Student: Which surface does this nanobody cover? The target is a DUF4142 domain-containing protein from Methylocystis bryophila, possibly just one domain of it.

Target sequence: MKTSAAILTCLVFALPAYAGTSAMESSGVNSVLNLSPSSQDFVNEAAIADQFEIESGQLAQTKGDASDKTFAQHIITDHQKSYSQLKGIDPNAPNALDSSKRKMLDELARLSGSDFSKQFRRDQINAHKEAISLFRRYSEKGDNEQLKNFAAKALPELERHLQLADTLR

Starting nanobody: EVQLVESGGGLVQAGGSLRLFCAASGFTFSNNANAWLRQAPGKRREWVALILFLNTTYYADSVKDRFTISRDNAKNTVSLQMNSLKPEDTAIYFCARLNSLDFDLWGQGTQVTVSS

Structure prediction before any mutation:
């Protein structure tokens, strides 16, 4: 438990409500402090995560090895469902990647063979760890009951995806 | 029932341009990834252009900055604009749909011939 430093320090940029994810969430301060994002931050980050998972999975279907493709089938299918459910809850959920996730996808796309597989698998592990943190924090401490329920129901599937990704290393 | 049909191929001089079209019937393109691939005589089929779920596009190095893939959901078509064509681009060009597992639907192909 890291109690002392987190209490005092972070000067976090407040973003406008319509400008995307707040500085508190995007900087990682909420994750370090185990704080829930706002409902707007949760929706933004969840939608971007789903988009990244779908598109990186599709890239793996074109460039990955057999194990990557089997894993990607699960990722594409499950995250398309998650994205559809999220847009059903909030039709204003973003429909484009942010610059950070776009850069990750572009870097992955430049790789081939075993280099692609190594980076794809690393990206999947990191993305799912981040998503589990986001969804757990929101399911426990979020401010919107429908989104809390969505987050809670998605957690077991995100954890299963992480376990599958770990087996590919 | 469910099919892809390519068109727009033909003979063109080096340095010229062509636009290929891929029309879908029996399904819609809007939530899929799609690709153009090509096969030159005596060579393996190779991927040349990809358009993903949210219209993110990627290209093989050999065609980057010369070819542009696009999708028109209203016309239910995918197209490939090919500029600055080289004799090395001579091939049969295939449109394909990517499902969650693999390319599961292919067109019959359209011939592109680039004369020097």
């Amino acid at each position: 438990m890291k109690t002392s430093a987190a209490i005092l320090t972070c000067l976090v940029f407040a973003l406008p409500a319509y400008a995307g994810t707040s500085a508190m969430e995007s900087s990682g301060v909420n994750s370090v402090l185990n704080l829930s994002p706002s409902s707007q931050d949760f929706v933004n980050e969840a939608a971007i995560a789903d988009q990244f998972e779908i598109e990186s999975g599709q890239l793996a279907q074109t460039k990955g090895d057999a194990s990557d493709k089997t894993f990607a089938q699960h990722i594409i299918t499950d995250h398309q469902k998650s994205y559809s459910q999220l847009k059903g809850i909030d039709p204003n959920a973003p429909n484009a990647l942010d610059s950070s996730k776009r850069k990750m996808l572009d870097e992955l796309a430049r790789l081939s063979g075993s280099d692609f597989s190594k980076q794809f698998r690393r990206d999947q592990i990191n993305a799912h760890k981040e998503a589990i943190s986001l969804f757990r924090r929101y399911s426990e401490k979020g401010d919107n009951e429908q989104l809390k329920n969505f987050a809670a129901k998605a957690l077991p599937e995100l954890e299963r995806h992480l376990q599958l990704a770990d087996t590919l290393r | 029932e469910v099919q892809l049909v390519e068109s727009g191929g033909g003979l063109v001089q080096a340095g010229g341009s062509l636009r290929l079209f891929c029309a879908a019937s029996g399904f819609t393109f809007s939530n899929n990834a799609n690709a153009w691939l090509r096969q030159a005589p005596g060579k393996r089929r190779e991927w040349v252009a990809l358009i993903l779920f949210l219209n993110t596009t990627y290209y093989a190095d050999s065609v980057k900055d010369r070819f542009t893939i696009s999708r028109d959901n209203a016309k239910n078509t995918v197209s490939l604009q090919m500029n600055s064509l080289k004799p090395e681009d001579t091939a049969i060009y295939f449109c394909a749909r990517l499902n969650s597992l693999d390319f599961d639907l292919w067109g019959q192909g359209t011939q592109v011939t680039v004369s020097s």

Tutor: It covers a mostly helical face rich in polar side chains. The binder's CDR2 loop lies against target Gln51, Ile54, Glu55 and Gln58 and reaches the helix bearing Arg102 and Asp106. CDR3 meets target Gln61, Thr62, Gln73 and Ile76. Numbering is sequential along each chain, without an antibody scheme. Every structure and binding effect here is computed by a prediction model, not measured. Each trial is compared with the baseline, the best design so far.

Student: What happens on replacing binder leucine 50 to methionine, in CDR2?

Tutor: It is far inferior by the score. Leu50 rests against target Thr62, whereas the variant has no reliably predicted placement. A longer, more flexible side chain may fit there less snugly.

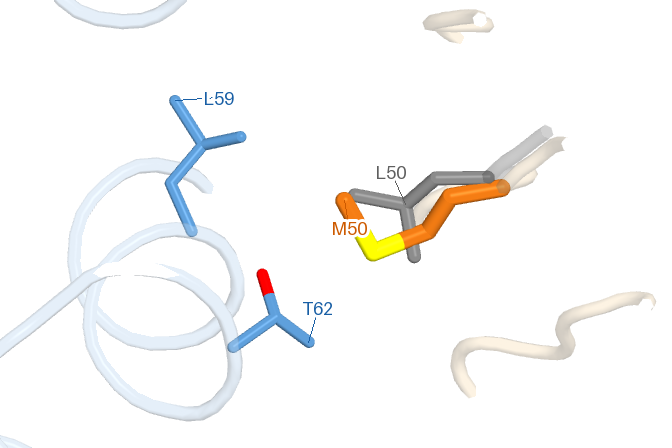
Leucine 50 to methionine near target Leu59 and Thr62, with the old side chain gray, the new one orange and target residues blue. Only one of the repeated predictions is pictured each time, with dashes for its possible hydrogen bonds; only those that persist from model to model count as bonds in the text.

Student: And leucine 54 to tryptophan, in the same loop?

Tutor: The calculation strongly disfavors it. Binder Leu54 lies against target Gln51 and Glu55, and its backbone hydrogen-bonds to Glu55. With tryptophan the model cannot settle on a complex, perhaps because the large ring crowds this spot.

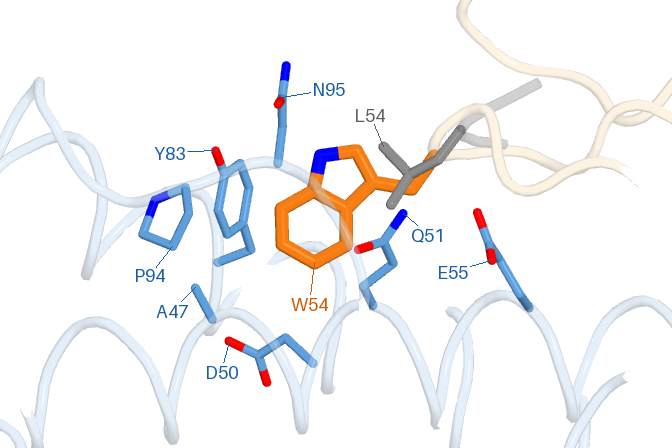
Leucine 54 to tryptophan, with target Gln51, Glu55, Tyr83 and Asn95.

Student: What about its neighbor, phenylalanine 53 to glutamine?

Tutor: That is less likely to bind, by the model. Phe53 touches target Ile54 and Tyr83 and makes a backbone hydrogen bond to Gln58. Losing the ring's packing may matter in this design, but the variant's position is too uncertain to tell.

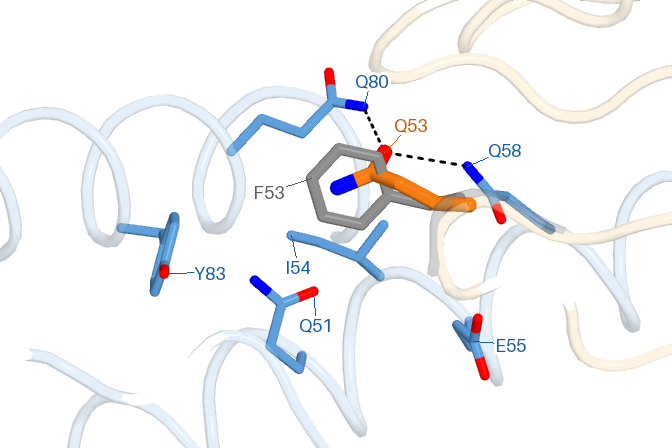
Phenylalanine 53 to glutamine, with target Gln51, Ile54, Gln58 and Tyr83.

Student: In CDR3, how does leucine 98 to threonine fare?

Tutor: It is expected to be a weaker binder. Leu98 nestles against target Gln58 and Gln61, whose side chains offer nonpolar stretches below their amide tips. Threonine may be too short and polar to cover them, though no dependable complex emerges.

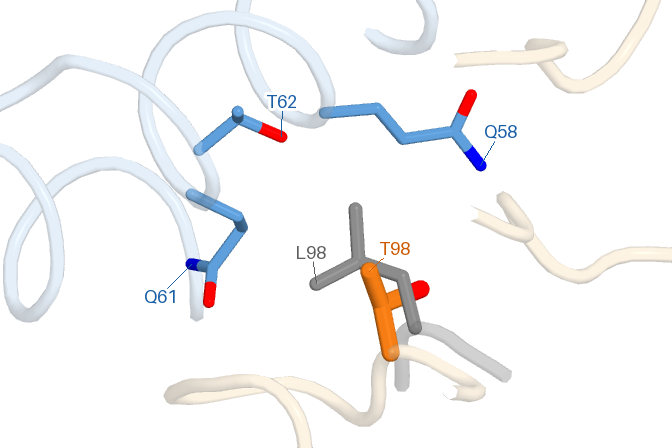
Leucine 98 to threonine, with target Gln58, Gln61 and Thr62.

Student: Suppose we combine leucine 98 to isoleucine with serine 100 to glycine?

Tutor: The pair is much inferior by the score, and its placement is unresolved. Ser100, also in CDR3, touches target Gln73 and Ile76 and bonds to Gln61 through its backbone. Glycine removes that side chain, while isoleucine branches closer to the backbone than leucine. Either could contribute.

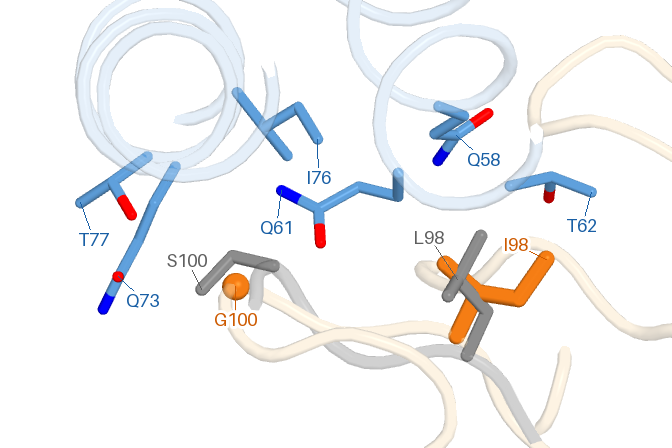
Leucine 98 to isoleucine and serine 100 to glycine, with target Gln58, Gln61, Gln73 and Ile76.

Student: Back in CDR2, what does threonine 56 to histidine do?

Tutor: The calculation strongly favors it, and it becomes the baseline. Thr56 hydrogen-bonds to target Glu55 and touches Arg102. His56 hydrogen-bonds to both and packs against them and Leu97. Its ring can both donate and accept hydrogen bonds, which plausibly suits a site between opposite charges.

Elsewhere, binder framework residue Trp47 gains contact with target Thr62 and Lys63. Binder Phe53 trades target Tyr83 for Gln51, and Ser100 leaves Gln73.

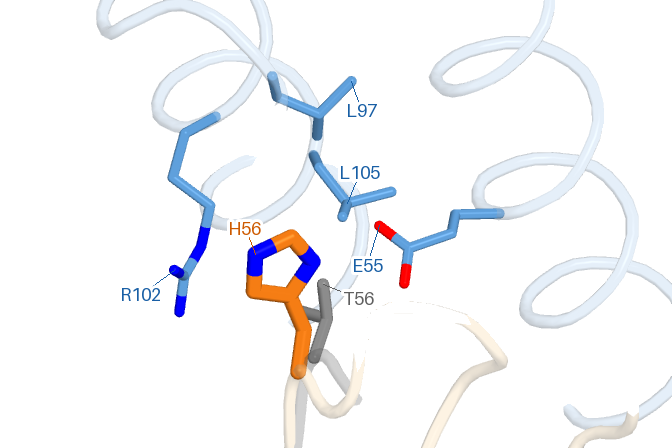
Threonine 56 to histidine, with target Glu55, Leu97, Arg102 and Leu105.

Student: With His56 in place, what about leucine 54 to serine plus leucine 98 to tyrosine?

Tutor: A much weaker binder is expected. Leu54 now also reaches target Leu97, and Leu98 still covers Gln58 and Gln61. Serine offers little nonpolar surface and tyrosine adds bulk, but without a trustworthy complex the blame cannot be divided.

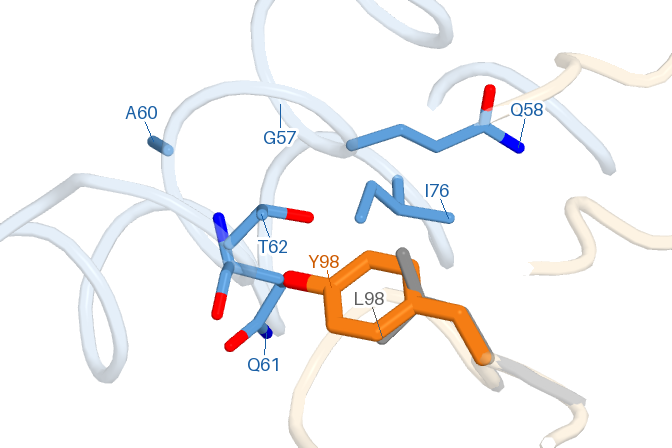
Leucine 98 to tyrosine, with the variant laid onto the earlier design's pose beside target Gln58, Gln61 and Thr62.

Student: How about asparagine 99 to threonine with serine 100 to glycine, both in CDR3?

Tutor: By the model, that is less likely to bind. Neither residue at 99 makes a lasting contact. In this baseline, Ser100 touches target Ile76 and hydrogen-bonds to Thr77 and Gln61, while Gly100 only grazes them. Binder Leu101 swaps packing on target Gln73 for a backbone bond to it. The lost serine contacts are a plausible cause, though this pair does not isolate them.

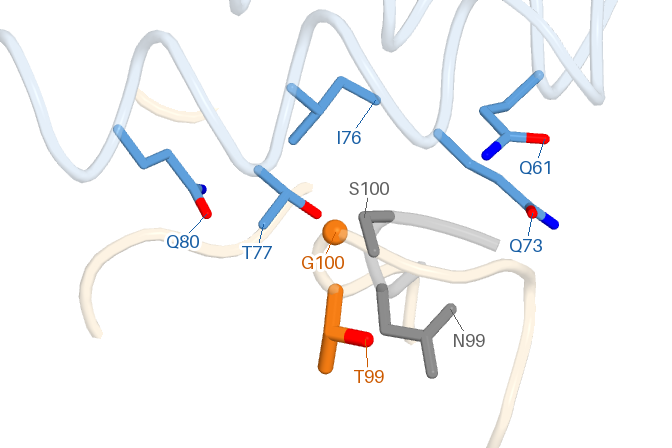
Asparagine 99 to threonine and serine 100 to glycine, with target Gln61, Gln73, Ile76 and Thr77.

Student: And phenylalanine 53 to asparagine, together with phenylalanine 103 to tyrosine in CDR3?

Tutor: This is superior by the score, so both replacements join His56 in the baseline. Asn53 hydrogen-bonds to target Gln51, which the ring only packed against. It keeps the Ile54 contact and the backbone bond to Gln58, but gives up packing on Glu55 and Gln58. Phe103 only skims target Thr62, whereas Tyr103, with its added hydroxyl, hydrogen-bonds to it.

Binder Leu54 also reaches target Asn95 and Ala96, and Leu101 gains a backbone bond to Gln73. Both replacements seem to suit their polar partners, but neither can be credited alone.

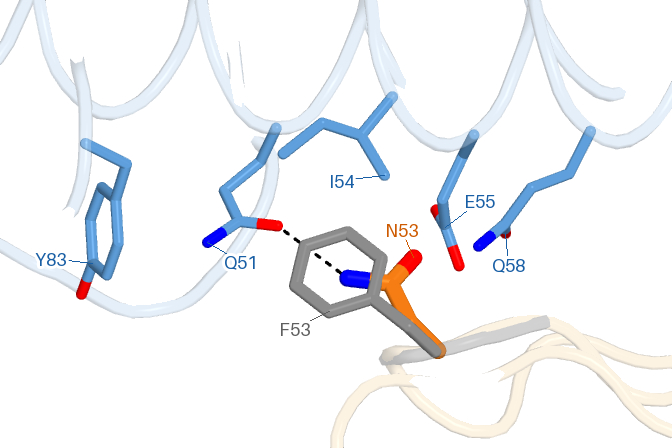
Phenylalanine 53 to asparagine, with target Gln51, Ile54, Glu55 and Gln58.

Student: What does serine 100 to glycine do by itself?

Tutor: It is disfavored by the calculation. The backbone bond to target Gln61 survives, but the packing on Ile76 and Thr77 and the bond to Thr77 disappear. Binder Leu101 also loses its bond to target Gln73. Serine probably supplies both a small polar contact and a steadier loop.

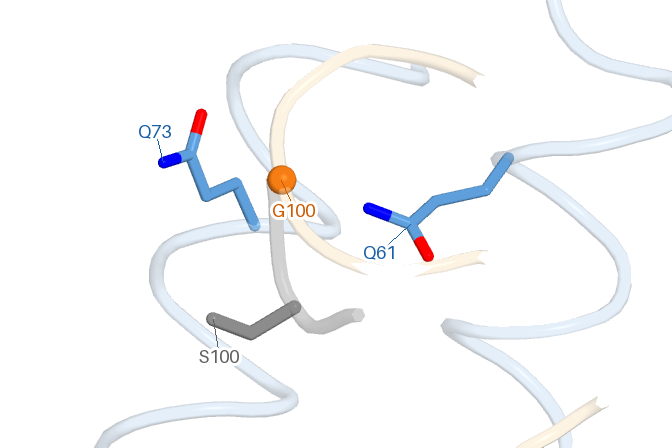
Serine 100 to glycine, with the old binder laid onto the new pose beside target Gln61 and Gln73.

Student: What if we now change histidine 56 to threonine?

Tutor: The result is expected to be a weaker binder. Thr56 keeps only the bond to target Glu55, losing Leu97 and Arg102. Binder Tyr58 gains a bond to the backbone of target Asp106, but both it and Leu52 lose contact with target Leu59. Reaching Glu55 alone appears insufficient to match histidine.

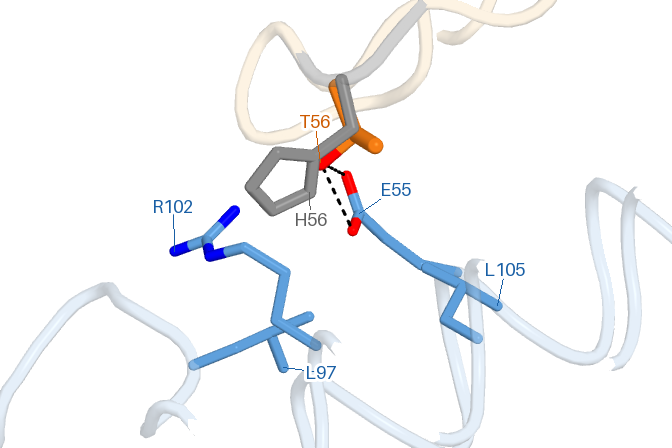
Histidine 56 to threonine, with target Glu55, Leu97, Arg102 and Leu105.

Student: In CDR1, what about alanine 33 to serine?

Tutor: It is inferior by the score. Both residues touch target Gln58, so the local contacts do not explain it. Binder Leu101 loses its backbone bonds to target Gln61 and Gln73, suggesting an indirect effect on CDR3.

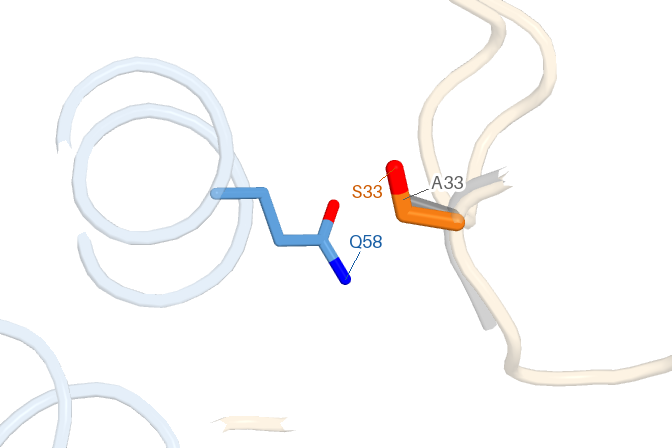
Alanine 33 to serine, beside target Gln58.

Student: How do serine 100 to methionine and aspartate 102 to tyrosine fare together in CDR3?

Tutor: They make the design far less likely to bind, by the model. Met100 touches target Gln80 but loses serine's contacts with Gln61, Ile76 and Thr77. Binder residue 102 only brushes the target in either form. Methionine may be too long for serine's niche, although tyrosine could also disturb the loop.

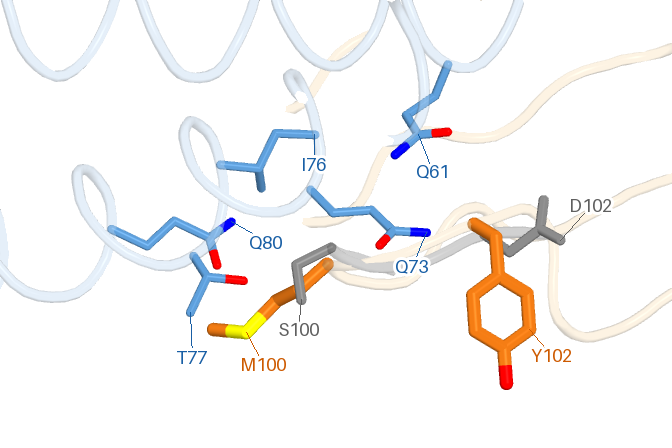
Serine 100 to methionine and aspartate 102 to tyrosine, with target Gln61, Gln73, Ile76, Thr77 and Gln80.

Student: And histidine 56 to asparagine?

Tutor: The calculation disfavors it. Asn56 still bonds to and touches target Glu55, and picks up Leu105, but loses Leu97 and Arg102. As with threonine, the smaller side chain seems unable to bridge the site as the ring does.

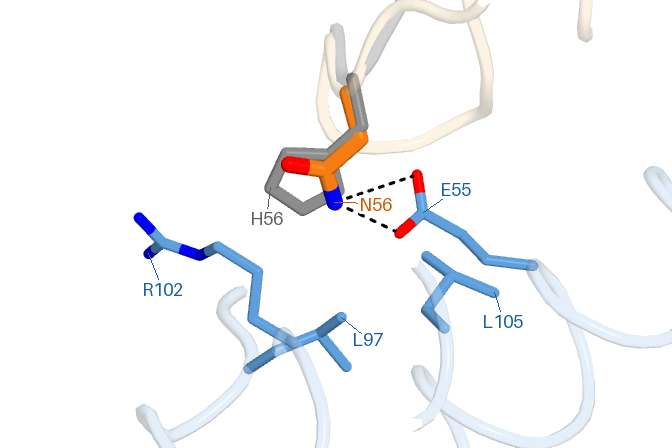
Histidine 56 to asparagine, with target Glu55, Leu97, Arg102 and Leu105.

Student: What about asparagine 53 to glutamine?

Tutor: The two are about level by the score, so Asn53 stays. Gln53 keeps the bonds to target Gln51 and Gln58 and adds one to Gln80 and a backbone bond to Glu55, but loses packing on Ile54. These changes may offset each other. Glutamine here was disfavored against phenylalanine in the starting design, so its value probably depends on the rest of the binder.

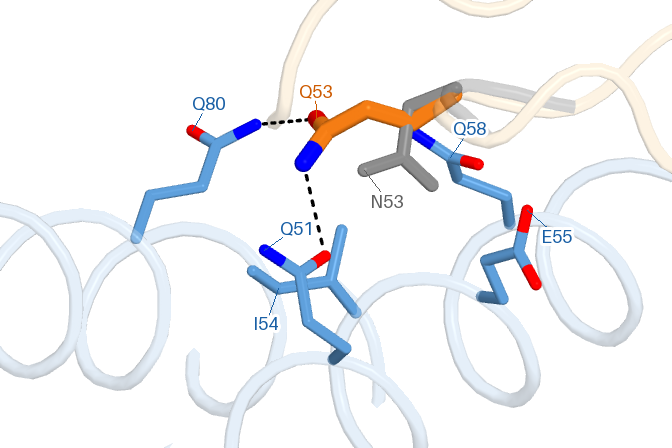
Asparagine 53 to glutamine, with target Gln51, Ile54, Glu55, Gln58 and Gln80.

Student: And histidine 56 to methionine with leucine 101 to tyrosine?

Tutor: That is expected to be a far weaker binder, with no clear placement on the target. Methionine cannot reproduce histidine's hydrogen bonds to target Glu55 and Arg102. In CDR3, Leu101 lies against target Gln73 and bonds through its backbone to Gln61 and Gln73, an arrangement tyrosine might upset. Their separate effects are unknown.

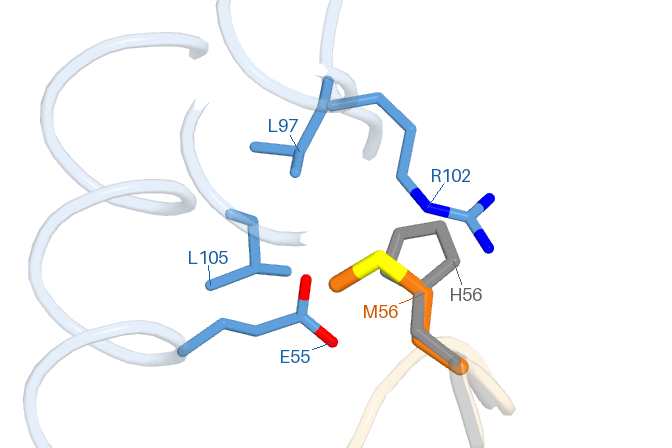
Histidine 56 to methionine, with the variant laid onto the earlier design's pose beside target Glu55, Leu97 and Arg102.

Student: Which design is best overall?

Tutor: The one carrying threonine 56 to histidine, phenylalanine 53 to asparagine and phenylalanine 103 to tyrosine. It is far superior to the start by the score, and its interface is confidently predicted.

Final nanobody: EVQLVESGGGLVQAGGSLRLFCAASGFTFSNNANAWLRQAPGKRREWVALILNLNHTYYADSVKDRFTISRDNAKNTVSLQMNSLKPEDTAIYFCARLNSLDYDLWGQGTQVTVSS

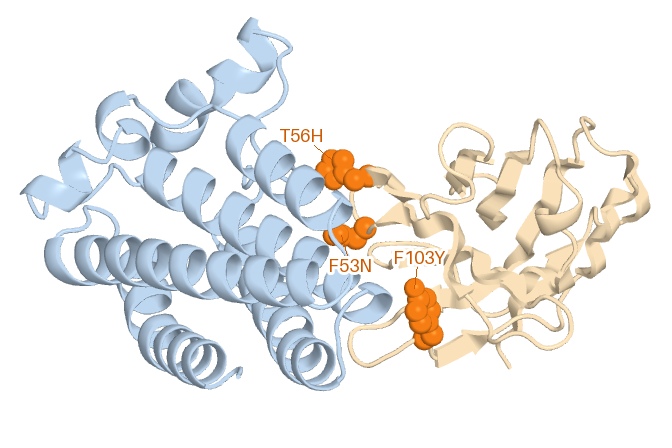
The whole final complex, with the target pale blue, the binder pale orange and the side chains that differ from the start as orange spheres.

Student: So what does this target want from a binder?

Tutor: The predictions most clearly favor histidine at binder position 56, bridging target Glu55 and Arg102 while touching Leu97. They favor a small hydroxyl-bearing side chain at 100, beside target Ile76 and Thr77. An amide at 53 facing target Gln51 and a tyrosine at 103 facing Thr62 are favored as a pair.

Around those hydrogen bonds, the predictions favor keeping binder leucines 50, 54 and 98, which cover target Thr62, Glu55 and the Gln58–Gln61 patch respectively, along with the small Ala33. Binder Trp47, Leu52 and Tyr58 also line the interface but are never varied, and Leu101 is varied only in a pair.

They argue against shortening the side chain at 56, removing it at 100, adding a hydroxyl at 33, or reshaping those three leucines. Even on this polar face, a hydrogen-bonding group seems to help only where it reaches a partner and preserves the packing around it.